Target, a flavin reductase family protein from Bacteroidales: MKQIEPSEFKENIFETIGKEWMLITGGTKECFNMMTASWGGIGWLWNKPVAFIFVRPERYTYEFLKKNRKLSLSFLGKEEEARKIYTLCGSKSGRDLDKVKESGLKPVFTETDGITYEQARMTLECQQLYEGEMRESDFLDPEILKNWYGEKKGNLHKVIVAEIEHIWINE

Starting binder, a nanobody (VHH): QVQLVETGGGLVQPGGSLRLSCTASGFTVEYYDPTWYRQAPGKQRELVAVIMAMDGNTNYTDSVRGRFTISRDNTKNMVYLQMNSLKPEDTAVYYCNVFGLDSWGQGTQVTVSS

The two are predicted to dock like this:
Amino acid sequence: MKQIEPSEFKENIFETIGKEWMLITGGTKECFNMMTASWGGIGWLWNKPVAFIFVRPERYTYEFLKKNRKLSLSFLGKEEEARKIYTLCGSKSGRDLDKVKESGLKPVFTETDGITYEQARMTLECQQLYEGEMRESDFLDPEILKNWYGEKKGNLHKVIVAEIEHIWINE
Amino acid sequence: QVQLVETGGGLVQPGGSLRLSCTASGFTVEYYDPTWYRQAPGKQRELVAVIMAMDGNTNYTDSVRGRFTISRDNTKNMVYLQMNSLKPEDTAVYYCNVFGLDSWGQGTQVTVSS
């Protein structure tokens, strides 16, 4: 894997997150879990390159993010093999099955103890800086609550801001 | 060869109903977010409805909420749009797609007129 600087990062986030999707991995090399996400952002905050990550508290991966500040965002590409992995990791819980085994993901560890996969074309190795939560009273557009939250739709997202410490490109 | 074939359009009176069907081939609908778009003459194509693949949640543009229902059948690789209480402003060519693909079918014309 090759590391690049933030100035070399040339991704259209509307495509790379919204259409390609990503895996959020939390935990350590000894015990980790991942989930698929299609919502998020990349930005500049506190004079740092950051990722904005949204995780529902009921997701198993959130338990790992609470225990370890390191996380990684892995981008598997748009081919159908990647789509199969994303679908499994997004719709199934690591509480119920071994996602690495079932998806065919092949974990790889960076020299800075980041977690990625052989299938990843790019990985953002991150350190969490801030966790907040969405609150019903803060929604200025109440239709968002109706559409995305509630007992059958899920709990309000935690909002995580994480510093991007390393950008890894695979090939 | 990704193909999307929309059917079920037609001429209908205000207040009527139509069910649109979309047959997908060359890719697996289950692995994407199924969508319906529409384009009226002289206007930009707009998103009408989506199913989020990961949790099954649906979302609709405000003008159709409560009247239209998106659904899918993964075993048949098909996407549907049930359209009820149709209004003249629903007149458009309707296209199915999945969020993330740049391939389009020919669409199916829906005309709501008395």

The site spans a charged helical stretch of the target (Glu80, Arg83, Lys84), a patch around Trp21, Thr36 and Gly90, and a helix bearing Glu143, Asn147 and Trp148. The binder's CDR1 meets the charged stretch and Trp21, its CDR2 reaches from Thr36 to Trp148, and its framework Arg65 forms a salt bridge with Glu143. Target Phe14, Glu15, Lys19 and Lys78 also line the site. Numbering is sequential along each chain and follows no antibody scheme. All structures and outcomes here, however plausible, are predictions and have not been measured.

Round 1 makes Phe27Tyr/Tyr32Val in the binder's CDR1, where Phe27 grazes target Glu80 and Tyr32 rests on target Arg83. The variant ranks far worse than the start and cannot be placed reliably on the target. Valine may be too short to replace a ring lying against arginine, but the hydroxyl added at 27 could also contribute.

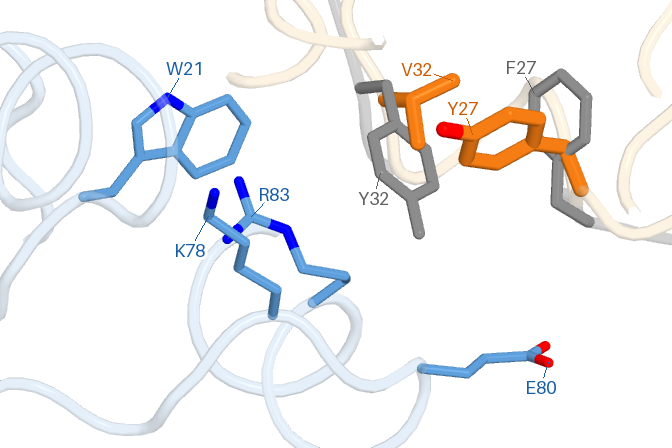
Phe27Tyr/Tyr32Val near target Glu80 and Arg83, with old side chains in gray, new ones in orange and target residues in blue. Dashes in these pictures mark polar contacts in a single prediction; the description keeps to bonds found in a majority of the models.

Round 2 tries Tyr32Phe/Met54Phe. Tyr32 lies against target Arg83, and Met54, in CDR2, against target Thr36 and Gly90. The pair scores below the start. Phe32 keeps its contact, and Phe54 adds packing against target Trp21 and a backbone hydrogen bond with Ser91. However, binder Met52 leaves target Trp148, and binder Asn59 leaves Asn147. The rigid ring may gain its local contacts by displacing the rest of CDR2.

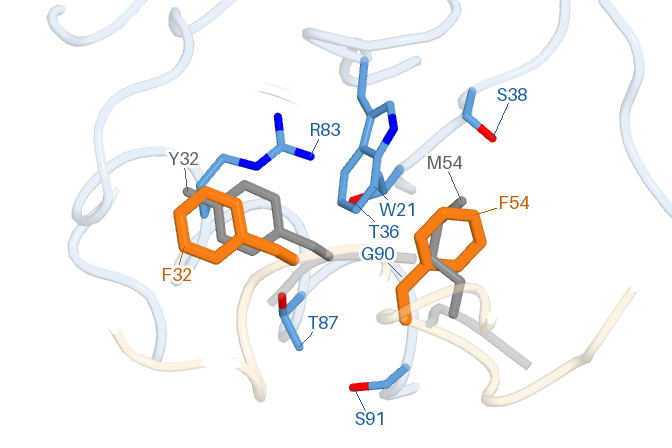
Tyr32Phe/Met54Phe with target Trp21, Thr36, Arg83, Gly90 and Ser91.

Round 3 brings Phe27Lys/Gly100Asp. Both old residues are peripheral, with Phe27 brushing target Glu80 and Gly100, in CDR3, brushing target Lys19. This design is predicted to bind far more tightly and becomes the running best. The new side chains hardly explain it, since Lys27 only skims target Lys78 and Asp100 sits near the like charge of target Glu15. The gains appear elsewhere: binder Tyr32 hydrogen-bonds to the backbone of Lys78, binder Asn97 to Lys19, and the backbone of binder Phe99 to Lys78. Replacing a flexible glycine may settle CDR3 into a useful shape, though the two mutations are not tested separately.

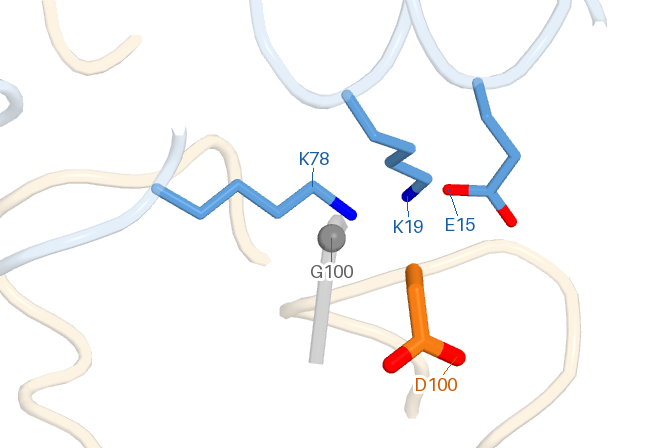
Gly100Asp among target Glu15, Lys19 and Lys78.

Round 4 introduces Tyr32Trp/Asp102Ser. Tyr32 touches target Arg83 and bonds to the Lys78 backbone, while Asp102, in CDR3, is close to the similarly charged target Glu15. The result ranks better and is carried forward as the running best. Trp32 gives up the hydrogen bond but lies against both Lys78 and Arg83, and Ser102 makes little contact with Glu15. The backbone of binder Val98 now bonds to target Lys19 and binder Arg65 meets target Lys146, although binder Tyr31 loses its backbone bond to Arg83. A broad indole suits the long side chains of lysine and arginine, and serine removes a repulsion, so either mutation could help.

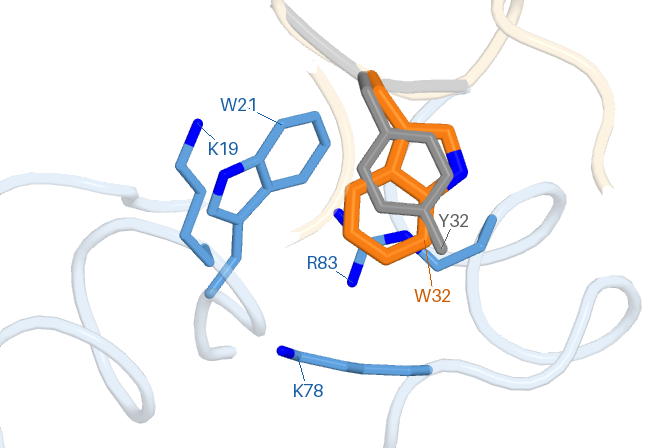
Tyr32Trp with target Lys19, Trp21, Lys78 and Arg83.

Round 5 changes CDR3 with Phe99His/Asp100Lys. Phe99 bonds through its backbone to target Lys78, and Asp100 neighbors target Glu15. The variant scores far below the running best, and no dependable binding geometry emerges. A lysine looks like a natural partner for Glu15, but target Lys19 and Lys78 are also nearby and may repel it. The more polar ring at 99 could also unsettle the loop.

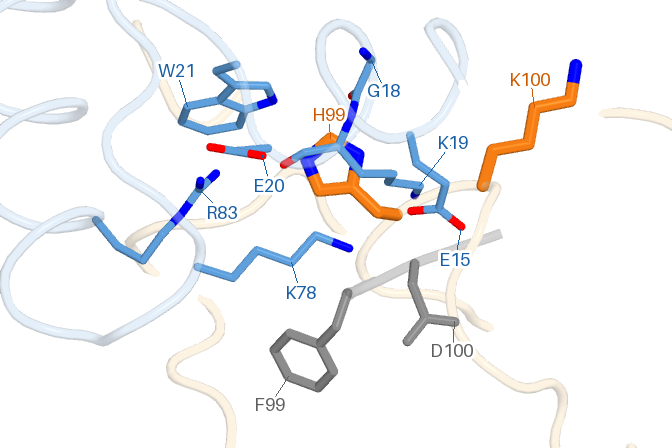
Phe99His/Asp100Lys laid onto the earlier design's pose, near target Glu15, Lys19 and Lys78.

In round 6 the mutations are Asn97Ser/Phe99Ile. Asn97 hydrogen-bonds to target Lys19, and the Phe99 backbone to target Lys78. Predicted binding is weaker. Ile99 preserves the backbone bond, but Ser97 scarcely reaches Lys19, and binder Val98 loses its bond to that lysine too. Serine is probably too short for this role, although a cost from isoleucine cannot be excluded.

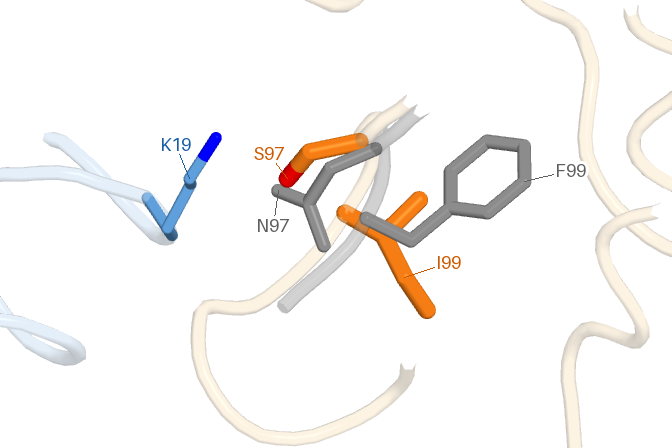
Asn97Ser/Phe99Ile beside target Lys19.

Round 7 tests Asp33Glu/Leu101Thr. Asp33, in CDR1, sits against target Trp21. Leu101, in CDR3, nestles among target Phe14, Glu15 and Lys19, with a backbone bond to Glu15. The pair ranks worse. Glu33 retains little contact with Trp21, which binder Ala53 now meets. Thr101 adds a hydrogen bond to Glu15 but loses Phe14, and binder Arg65 no longer rests on target Lys146. The extra polar contact apparently does not repay the lost packing.

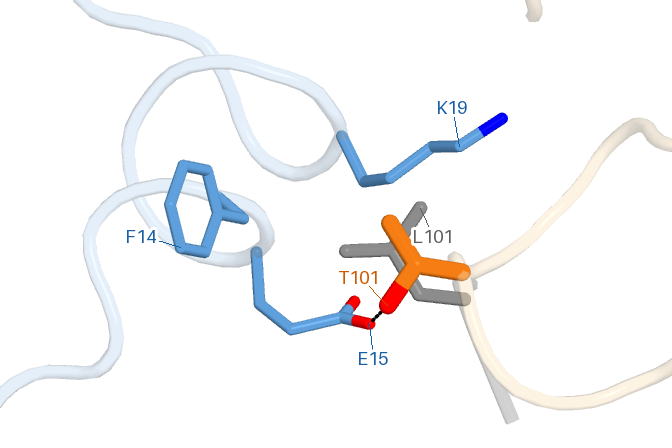
Leu101Thr with target Phe14, Glu15 and Lys19.

Round 8 combines Asp33Pro/Ala53Val around target Trp21, which Asp33 leans on and Ala53, in CDR2, only grazes. It ranks far worse, with no trustworthy placement from which to read contacts. Proline may distort the CDR1 backbone, or the branched valine may crowd the space beside the tryptophan.

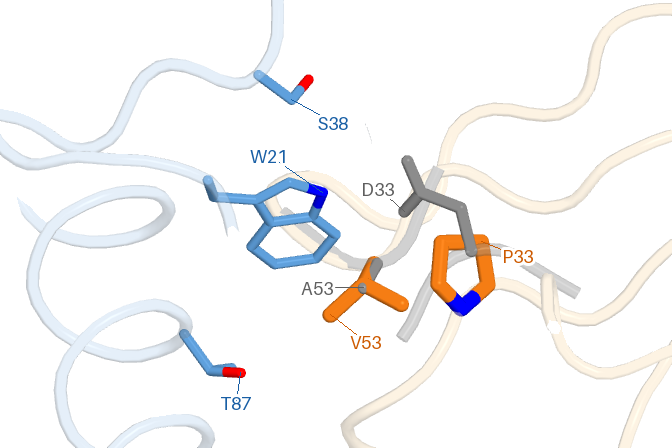
Asp33Pro/Ala53Val near target Trp21, Ser38 and Thr87.

Round 9 makes Asp100Leu/Leu101Trp, replacing the acid near target Glu15 and the leucine that contacts target Phe14, Glu15 and Lys19. The design is predicted to bind far more weakly, and its position on the target is uncertain. Tryptophan may be too large for the leucine's niche, and Asp100 may matter to the loop in a way its contacts do not show.

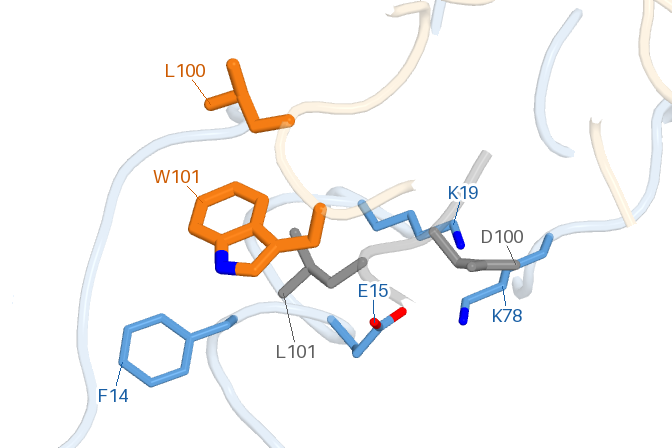
Asp100Leu/Leu101Trp with target Phe14, Glu15, Lys19 and Lys78.

Round 10 applies Asp33Ile/Leu101Asp. Asp33 contacts target Trp21, and Leu101 occupies the spot between target Phe14, Glu15 and Lys19. This variant scores far below the running best and yields no reliable complex. An aspartate at 101 would trade nonpolar packing for a negative charge next to Glu15, a plausible penalty, but the effect of isoleucine at 33 cannot be separated from it.

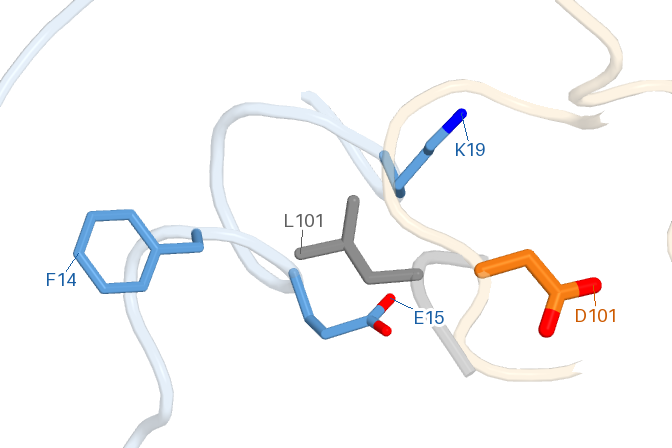
Leu101Asp laid onto the earlier design's pose, beside target Phe14, Glu15 and Lys19.

Round 11 tries Lys27Phe/Asp100Trp. Lys27, which returns to its starting identity, lightly touches target Lys78, and Asp100 lies near target Glu15. The pair ranks far worse, and the modelled interface is too uncertain to interpret. Lysine, leucine and tryptophan at 100 have now all accompanied large losses. This suggests that the loop prefers the compact aspartate, though each comes with a second mutation.

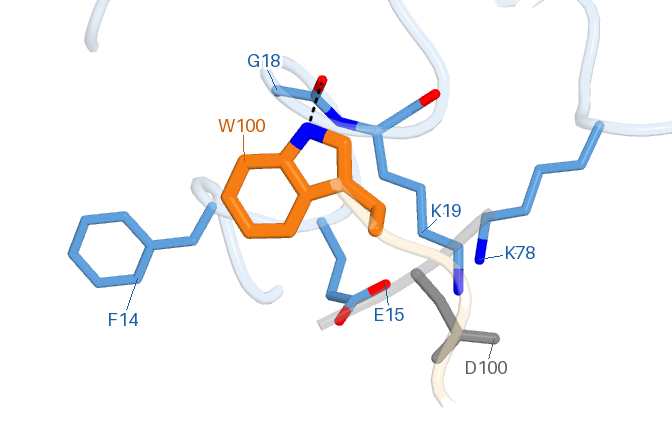
Asp100Trp among target Phe14, Glu15, Lys19 and Lys78.

Round 12 introduces Thr28Lys/Leu101Val. In the running best, Thr28 of CDR1 only brushes target Glu80, while Leu101 lies against target Phe14, Glu15 and Lys19. The variant ranks about level and is not carried forward. Lys28 forms a salt bridge with Glu80, Val101 keeps the leucine's partners and backbone bond, and binder Tyr31 loses target Thr87. A smaller aliphatic residue seems acceptable at 101, although a gain from the salt bridge could be masking a loss.

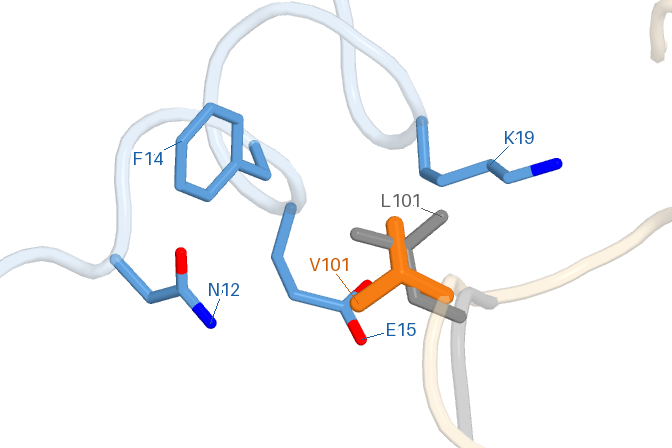
Leu101Val with target Asn12, Phe14, Glu15 and Lys19.

Round 13 restores two starting residues with Trp32Tyr/Asp100Gly. Trp32 spans target Lys78 and Arg83, and Asp100 is next to target Glu15. Binding is predicted to be far weaker. Tyr32 holds only Arg83, and Gly100 just grazes target Lys19. The backbone bonds from binder Val98 to Lys19 and binder Phe99 to Lys78 disappear, while binder Thr28 regains one to target Glu80. Lys27 and Ser102 remain in the binder and do not sustain the improvement on their own, which points to Trp32, Asp100 or both as supports for the CDR3 contacts.

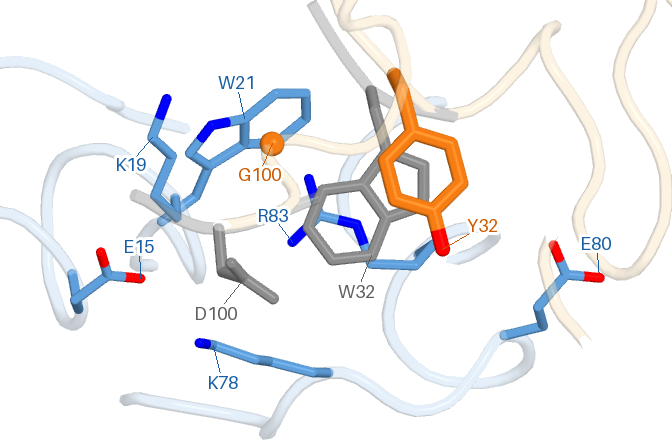
Trp32Tyr/Asp100Gly with target Glu15, Lys19, Lys78 and Arg83.

Round 14 tests Trp32Gln/Thr58Ala. Trp32 covers target Lys78 and Arg83, and Thr58, in CDR2, has only a glancing contact with target Lys153. The design scores below the running best. Gln32 merely skims target Trp21 and Arg83, and Ala58 stays marginal. Binder Asn59 and Thr61 gain hydrogen bonds to target Lys153 and Glu143, respectively, but binder Val98 and Phe99 lose their backbone bonds and binder Arg65 its packing with Lys146. Since Asp100 is still present, the indole itself may help hold the target's lysines against CDR3.

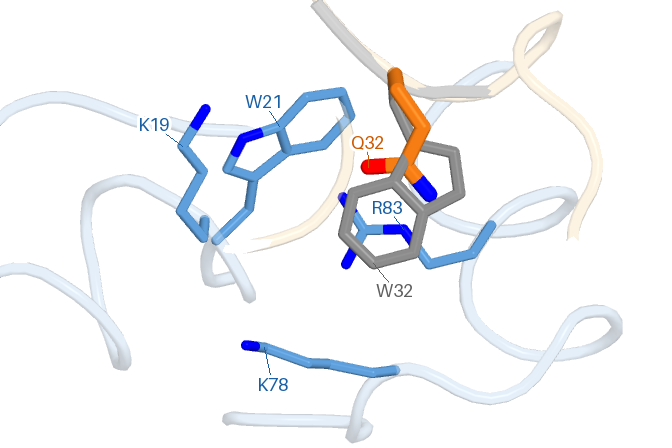
Trp32Gln near target Lys19, Trp21, Lys78 and Arg83.

Round 15 brings Tyr31Asn/Met54Val. Tyr31, in CDR1, lies across target Glu80, Arg83, Lys84 and Thr87, and Met54 reaches target Thr36 and Gly90. The variant ranks far worse and finds no convincing seat on the target. Both replacements are shorter, so lost packing at either position is a likely cause.

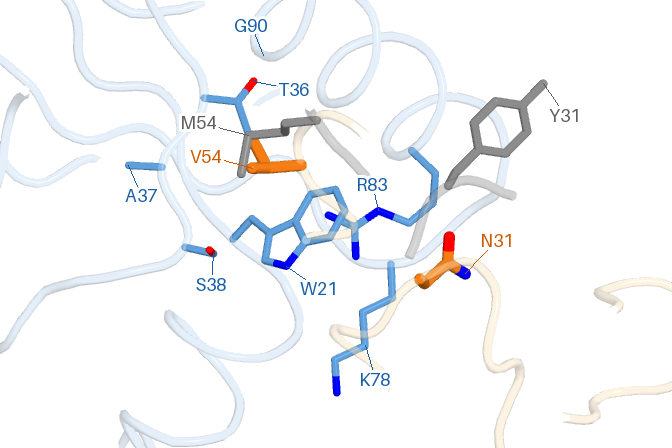
Tyr31Asn/Met54Val with target Trp21, Thr36, Arg83 and Gly90.

Round 16 makes Thr28His/Asn59Leu. Thr28 is in slight contact with target Glu80, and Asn59, in CDR2, rests against target Asn147 and Trp148. The pair is predicted to bind far more weakly, with no dependable structure to explain why. Leucine may fit poorly at this partly polar edge. Lysine at 28 comes with no net loss in round 12, which casts some suspicion on position 59, but histidine need not behave the same way.

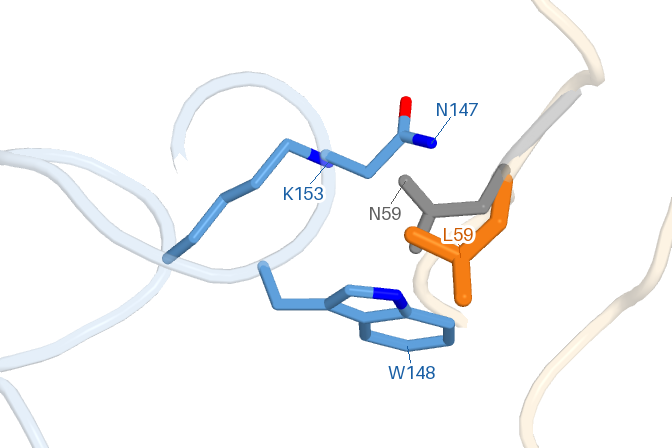
Asn59Leu laid onto the earlier design's pose, beside target Asn147, Trp148 and Lys153.

The best design overall is the one from round 4, which carries Phe27Lys/Tyr32Trp/Gly100Asp/Asp102Ser. It ranks far better than the start, and its interface is predicted with confidence.

Final sequence: QVQLVETGGGLVQPGGSLRLSCTASGKTVEYWDPTWYRQAPGKQRELVAVIMAMDGNTNYTDSVRGRFTISRDNTKNMVYLQMNSLKPEDTAVYYCNVFDLSSWGQGTQVTVSS

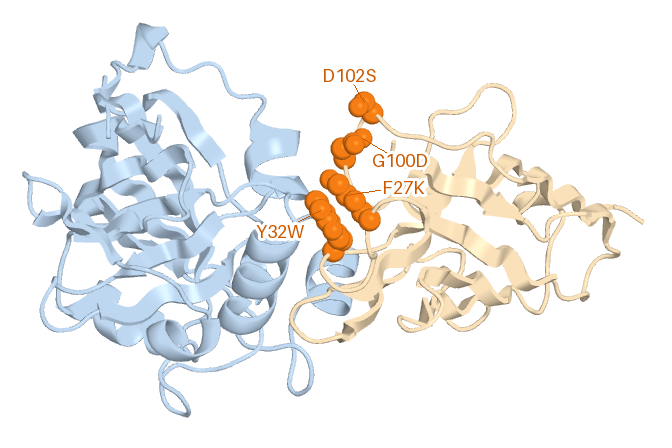
The whole final complex, with the target in pale blue, the binder in pale orange and the side chains that differ from the start as orange spheres.

Against this target, the predictions favor a binder with large aromatic residues in CDR1: Tyr31 along the target helix from Glu80 to Thr87, and Trp32 across target Lys78 and Arg83. In CDR3 they favor Asn97 reaching target Lys19, a backbone at 98 and 99 placed to bond with Lys19 and Lys78, and a medium aliphatic residue at 101, leucine or perhaps valine, against target Phe14. Aspartate is the preferred residue among those tried at 100, despite nearby target Glu15, while the best design has a neutral serine at 102. The remaining interface rests on binder Asp33 at target Trp21, Met54 at Thr36 and Gly90, Met52 and Asn59 at Trp148, and the salt bridge from Arg65 to Glu143.

The predictions disfavor small or nonaromatic residues at binder positions 31 and 32, a shortened side chain at 97, glycine or bulky residues at 100, and polar, acidic or oversized residues at 101. Every variant that alters 33, 54 or 59 also ranks worse. Because the mutations come in pairs, these single-position preferences remain inferences. Across the rounds, keeping the existing packing and the CDR3 hydrogen bonds appears to count for more than adding a local contact at their expense.